The target is a bacterial anti-sigma factor antagonist.

Target sequence: MEIKLETINNITILNVEGDIFAEDSMKLKDALDKLFQSNKIKVILNLDKTNVISSVGLGVILAALIKFRKYSGDICLCLVKDFVKKVLKTTKVDNIVEAYENVAAAVEALS

Starting nanobody, numbered sequentially along the chain: QVQLQESGGGLVQAGGSLRLSCAASGNSSALIFMGWYRQAPGKEREFVAAIDWDGDAYYADSVKGRFTISRDNAKNTVYLQMNSLKPEDTAVYYCASGGFDYWGQGTQVTVSS

All structures and binding effects here are computed predictions, not experimental measurements.

Problem: Binder G98, in CDR3, only grazes target S55. Would G98→L be predicted to hurt how this binder sticks to the target?

Solution: No, it should help, according to the prediction, and G98→L enters the running best. The leucine packs against target V52 and F83, probably supplying a hydrophobic contact that glycine cannot. The loop's other contacts shift too: binder F100 leaves target V52, the G99 backbone hydrogen-bonds to target S55, and D101 trades its bond to S55 for one to the backbone of target A22.

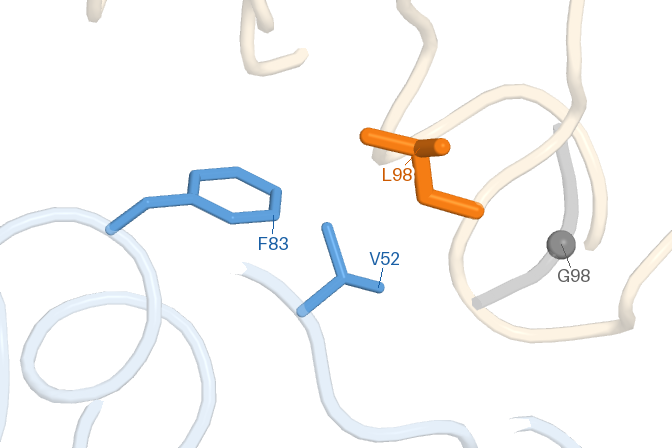
G98→L beside target V52 and F83, with the old binder laid onto the new pose, the old side chain gray, the new one orange and target residues blue. In every panel, a dashed line is a polar contact in that particular model; the text goes by what most predictions agree on, which may be fewer bonds.

Problem: Binder Y58, in CDR2, rests on target D82, F83 and K86, while F100, in CDR3, just brushes target S55. With Y58→Q and F100→N, is the binder predicted to hold on more tightly?

Solution: Seemingly not; its predicted grip loosens greatly. The model cannot place the binder reliably, so there are no new contacts to read. Two aromatic rings give way to small polar groups, and this round cannot separate their effects.

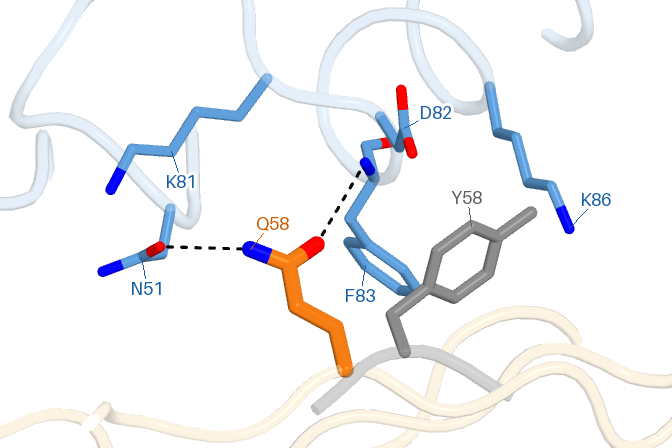
Y58→Q with target N51, K81, D82, F83 and K86.

Problem: Binder L98 packs against target V52 and F83. Does L98→S make a better, worse or equivalent binder in the prediction?

Solution: A worse predicted binder. Serine makes no lasting contact. Binder F100 moves onto target V52 and F83, but Y37 loses target D19 and D56 loses its salt bridge to target K86. A small polar side chain is probably a poor match for this hydrophobic patch.

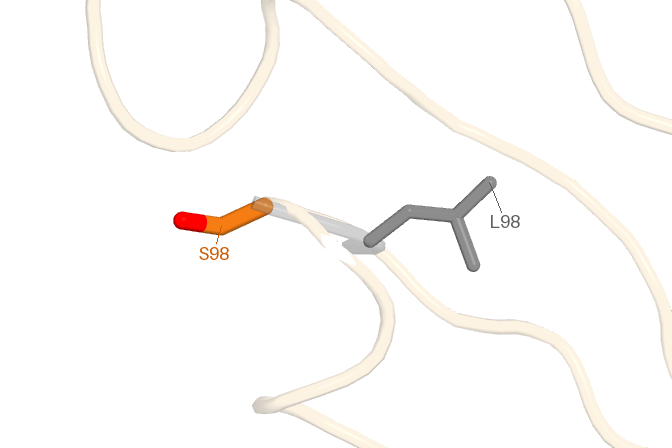
L98→S, with the old binder laid onto the new pose and no target residue near enough to draw.

Problem: Binder F33, in CDR1, lies against target F83, V87 and T90. Would F33→Y be a step backward for predicted binding?

Solution: Yes, predicted binding worsens sharply, and no trustworthy pose emerges. Tyrosine adds only a hydroxyl, which suggests that this largely nonpolar site has little room for an extra group or no partner for a polar one.

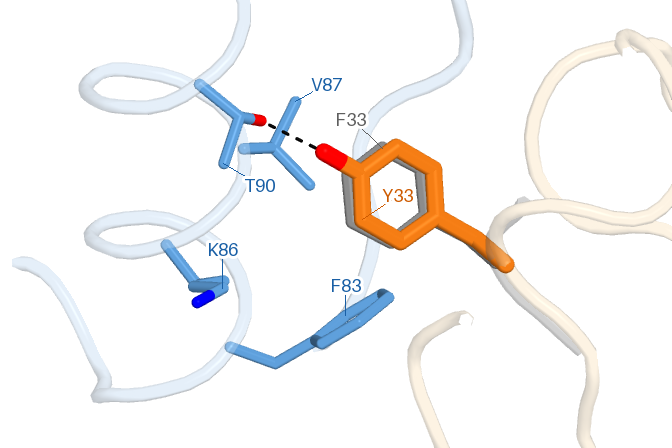
F33→Y with target F83, K86, V87 and T90.

Problem: Binder D52, in CDR2, packs against target K86 and forms a salt bridge with it. Does D52→E leave predicted binding better or worse than in the running best?

Solution: Much worse, with the modelled binding mode now uncertain. The charge is unchanged, so length is the likely issue: an extra methylene may carry the carboxylate past its best position for the lysine.

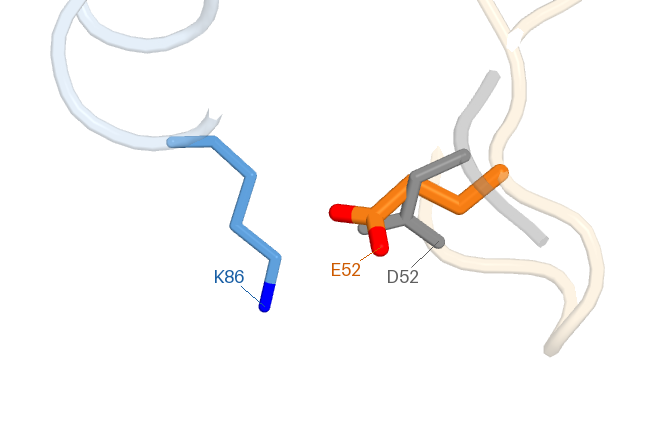
D52→E with target K86.

Problem: Binder F100 makes only glancing contact with target S55. Might the F100→S variant be expected to bind more poorly?

Solution: Yes, poorer binding is expected. Serine has no stable contact with the target, but so little is lost that the contacts do not explain the result. The ring may help support the shape of CDR3.

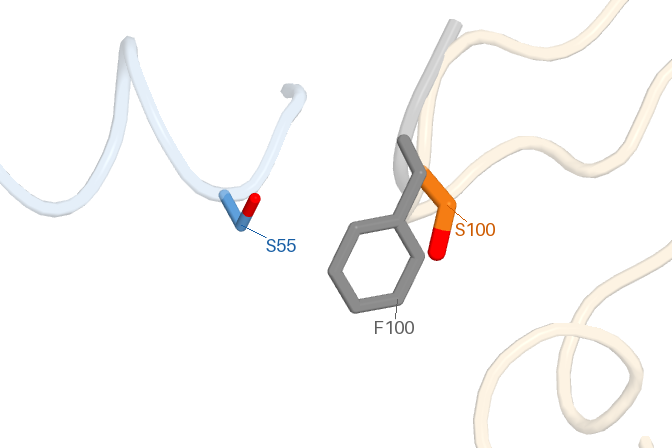
F100→S with target S55.

Problem: Binder Y58 covers target D82, F83 and K86. Would Y58→L be predicted to hurt binding?

Solution: Yes, it is predicted to hurt badly, and the model finds no dependable pose. Leucine is hydrophobic too, so the site probably needs something more, such as tyrosine's flat ring, reach or hydroxyl.

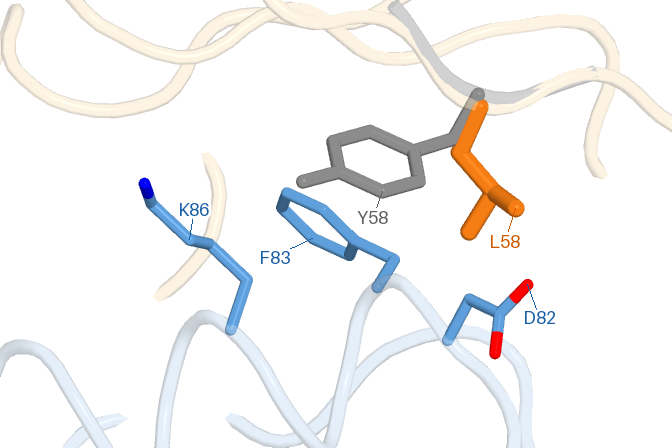
Y58→L with target D82, F83 and K86, the variant laid onto the earlier design's pose.

Problem: Binder D101, in CDR3, touches target F21 and A22 and hydrogen-bonds to the A22 backbone. Does the D101→E variant hold on more tightly in the model?

Solution: Seemingly yes; its predicted grip tightens, and D101→E joins G98→L in the running best. Glutamate keeps those contacts and adds packing and a hydrogen bond with target S54. The extra length that fared badly at binder position 52 appears here to bring another partner within reach.

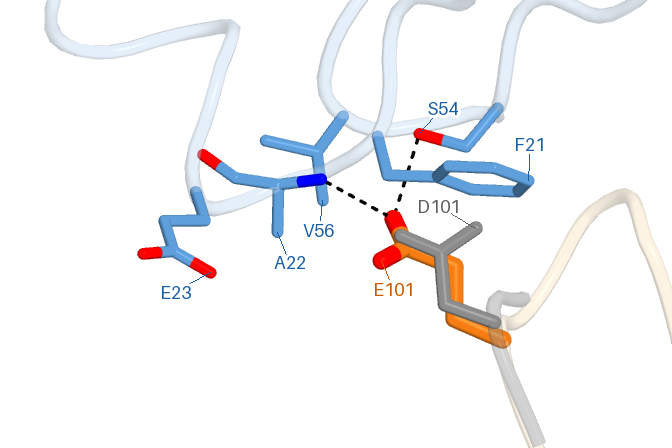
D101→E with target F21, A22, E23, S54 and V56.

Problem: Binder F33 sits on target F83, V87 and T90. Is F33→W predicted to give a better, worse or equivalent binder?

Solution: A far worse predicted binder. Tryptophan keeps those neighbours and also reaches target T91, but binder E101 loses its hydrogen bond to target S54. The bulkier ring may nudge the binder out of position. Together with the tyrosine result, this suggests a site already filled by phenylalanine.

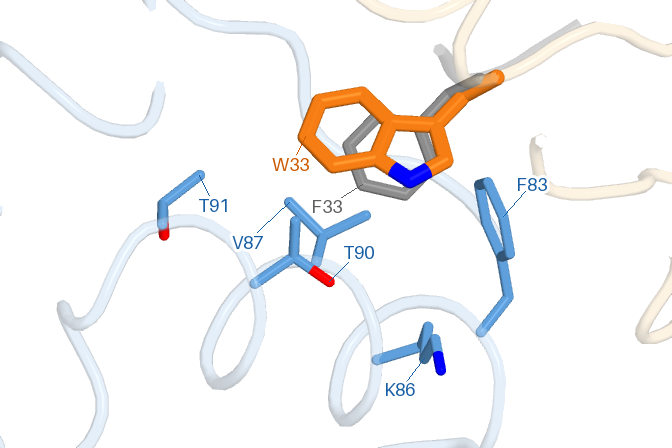
F33→W with target F83, K86, V87, T90 and T91.

Problem: In CDR3, binder G99 hydrogen-bonds through its backbone to target S55, while E101 contacts target F21, A22 and S54. Would G99→A with E101→G be a step backward in the prediction?

Solution: Yes, predicted binding falls a long way. A99 preserves the backbone bonds, whereas G101 only skims target F21 and loses the hydrogen bonds to A22 and S54. Removing the glutamate is a plausible cause, although neither change is tested alone.

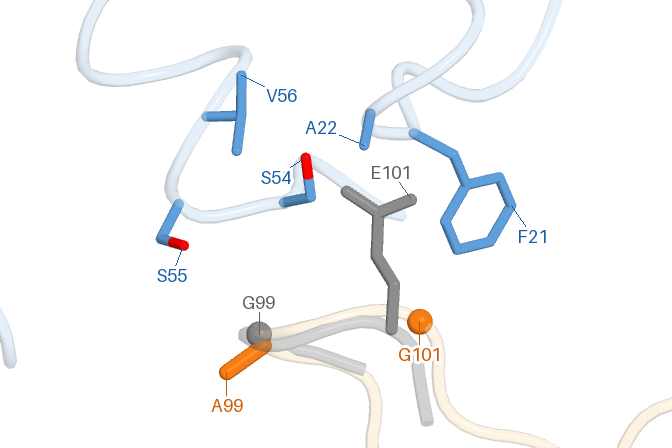
G99→A and E101→G with target F21, A22, S54, S55 and V56.

Problem: Binder A30, in CDR1, has no lasting target contact, and G99 holds target S55 through its backbone. Do A30→L and G99→L leave predicted binding better or worse than in the running best?

Solution: Much better in the prediction, and both changes are carried forward. L99 keeps the backbone bonds and packs against target S54, S55 and T91, while L30 still makes no steady contact. Elsewhere, binder R45 gains a salt bridge to target E23, F33 reaches target K86, and D56 loses its bridge to K86. Filling space at position 99 is the more visible explanation, but a contribution from L30 cannot be excluded.

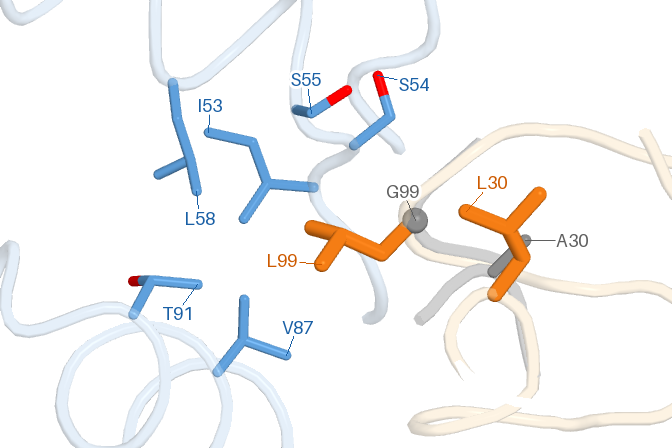
G99→L and A30→L with target I53, S54, S55, L58, V87 and T91.

Problem: Binder I32, in CDR1, lightly touches target T90, and Y58 now packs against target D82 and F83. Might a variant with I32→V and Y58→L be expected to bind more poorly?

Solution: Yes, much poorer binding is expected. V32 has no steady contact, and L58 touches target N51 and F83 but not D82. Binder Y37 also loses target V52, though D56 regains its bridge to target K86. The earlier result for Y58→L alone makes that change a suspect, while the effect of I32→V remains unknown.

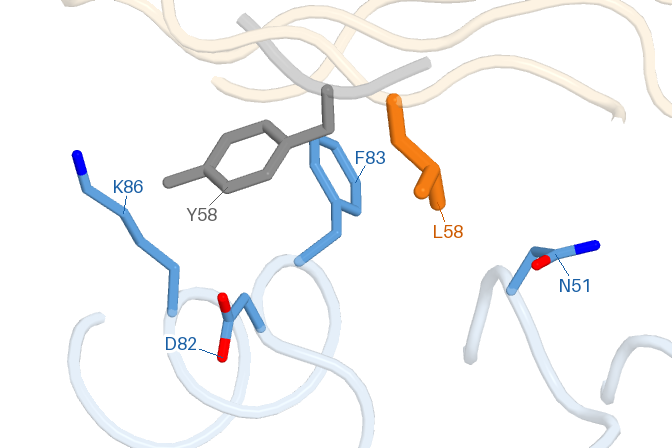
Y58→L with target N51, D82, F83 and K86.

Problem: Binder Y58 leans on target D82 and F83. Would Y58→M be predicted to hurt how the binder sticks?

Solution: Yes, it is predicted to hurt a great deal. Like leucine, methionine contacts target N51 and F83 and gives up D82, while binder Y37 loses target V52 and the D56 salt bridge returns. Every replacement tried here lacks a ring, so tyrosine's broad, rigid shape may be what seats this edge of the binder.

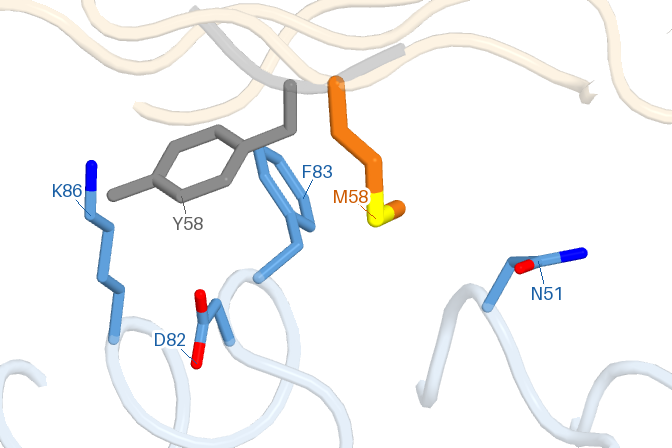
Y58→M with target N51, D82, F83 and K86.

Problem: Binder D56, in CDR2, is only marginally in contact with target K86. Is the D56→E variant predicted to hold on more tightly?

Solution: Seemingly not; its predicted grip stays similar, and D56 is kept. Glutamate is just as loosely associated with the lysine. Unlike binder D52, this acid seems peripheral enough for its length to matter little.

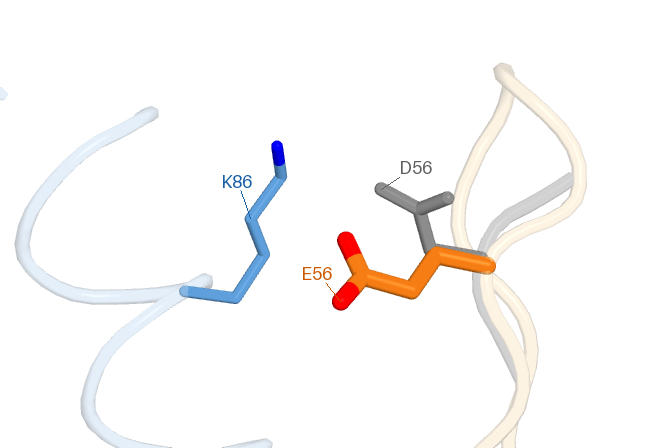
D56→E with target K86.

Problem: Binder A50, in CDR2, packs against target F83. Does A50→Y give a better, worse or equivalent binder in the model?

Solution: A much worse predicted binder. Tyrosine still packs on target F83 and adds hydrogen bonds to D82 and the F83 backbone. However, binder Y58 loses F83, and L99 exchanges target T91 for V87. The large ring probably crowds its neighbours at a cost that the new bonds do not repay.

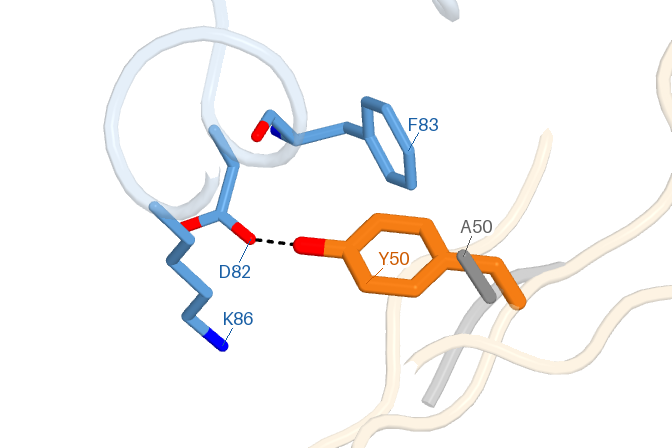
A50→Y with target D82, F83 and K86.

Problem: Binder L99 packs against target S54, S55 and T91, with backbone hydrogen bonds to S55. Would L99→W be a step backward for predicted binding?

Solution: No, the prediction is more like standing still, and L99 stays. Tryptophan keeps these contacts and extends to target L58 and V87. Binder F33 loses target K86 as D56 regains its bridge to it. The site seems to have room for a large hydrophobic group without rewarding the extra bulk.

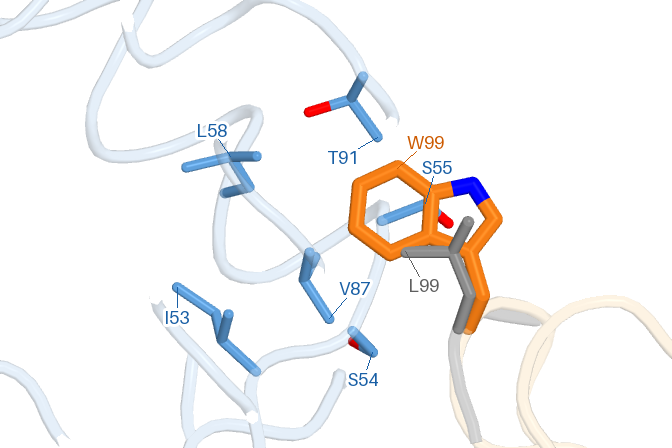
L99→W with target I53, S54, S55, L58, V87 and T91.

Problem: Binder L99 has both side-chain packing on target S54, S55 and T91 and backbone bonds to S55. Does L99→Q leave predicted binding better or worse than in the running best?

Solution: Worse, by the prediction. Glutamine retains the backbone bonds and adds a hydrogen bond to target S55, but the packing disappears. Since leucine and tryptophan fare alike, nonpolar bulk appears more useful here than another polar link.

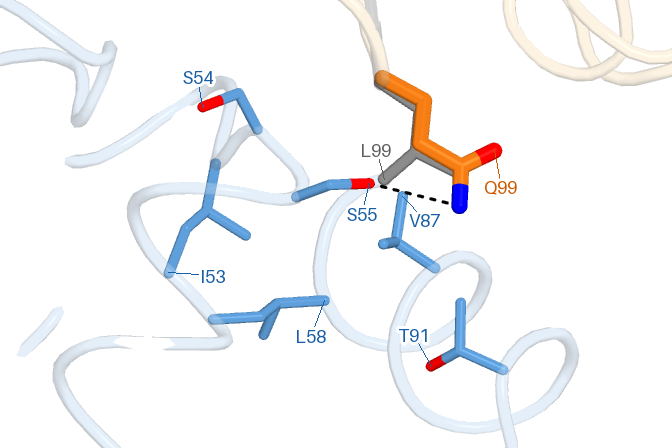
L99→Q with target I53, S54, S55, L58, V87 and T91.

Problem: Binder L98 nestles against target V52 and F83. Might the L98→I variant be expected to bind more poorly?

Solution: Yes, far poorer binding is expected. Isoleucine touches the same two residues, and the only loss is binder Y37's packing on target D19, so the contacts hardly account for so large a drop. Branching next to the backbone may spoil the fit or strain the loop.

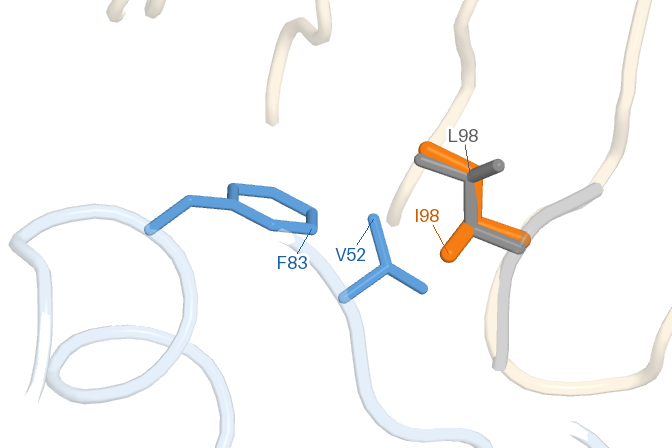
L98→I with target V52 and F83.

The best design overall carries A30→L, G98→L, G99→L and D101→E. It has a confidently modelled interface and is predicted to bind far better than the starting nanobody.

Final sequence: QVQLQESGGGLVQAGGSLRLSCAASGNSSLLIFMGWYRQAPGKEREFVAAIDWDGDAYYADSVKGRFTISRDNAKNTVYLQMNSLKPEDTAVYYCASLLFEYWGQGTQVTVSS

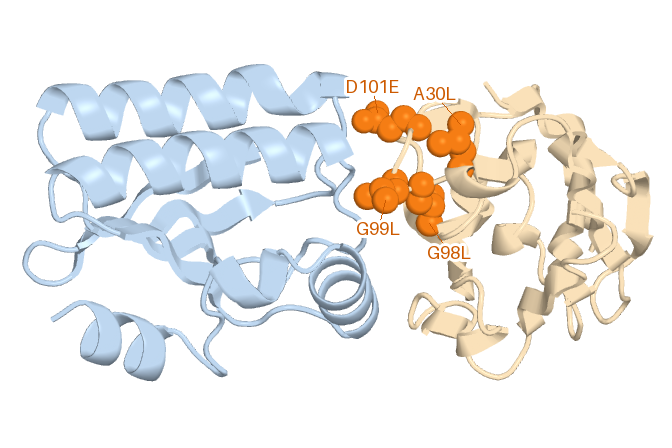
The whole final complex, with the target pale blue, the binder pale orange and side chains that differ from the start as orange spheres.

The predictions favor a binder that closely fits the hydrophobic surface around target V52, F83 and V87. That means phenylalanine at binder position 33, leucine at 98, the small alanine at 50 and tyrosine at 58. Position 99 suits a sizeable hydrophobic side chain, leucine or tryptophan, with its backbone bonded to target S55. Binder F100 is worth keeping despite its slight contact, while the value of L30 is unresolved.

For polar contacts, the predictions favor acids of the appropriate length: aspartate at binder position 52 for target K86, and glutamate at 101 for target S54 and the A22 backbone. Either acid serves at 56. Binder framework residues Y37, R45, F47 and W103 complete the interface along target D19, F21, E23, N51 and V52, though no round varies them.

The predictions argue against larger rings at binder position 33, tyrosine at 50, losing the ring at 58, isoleucine at 98, and polar replacements at 98, 99 or 100. On this target, extra contacts are a poor bargain when they appear to displace ones that already fit.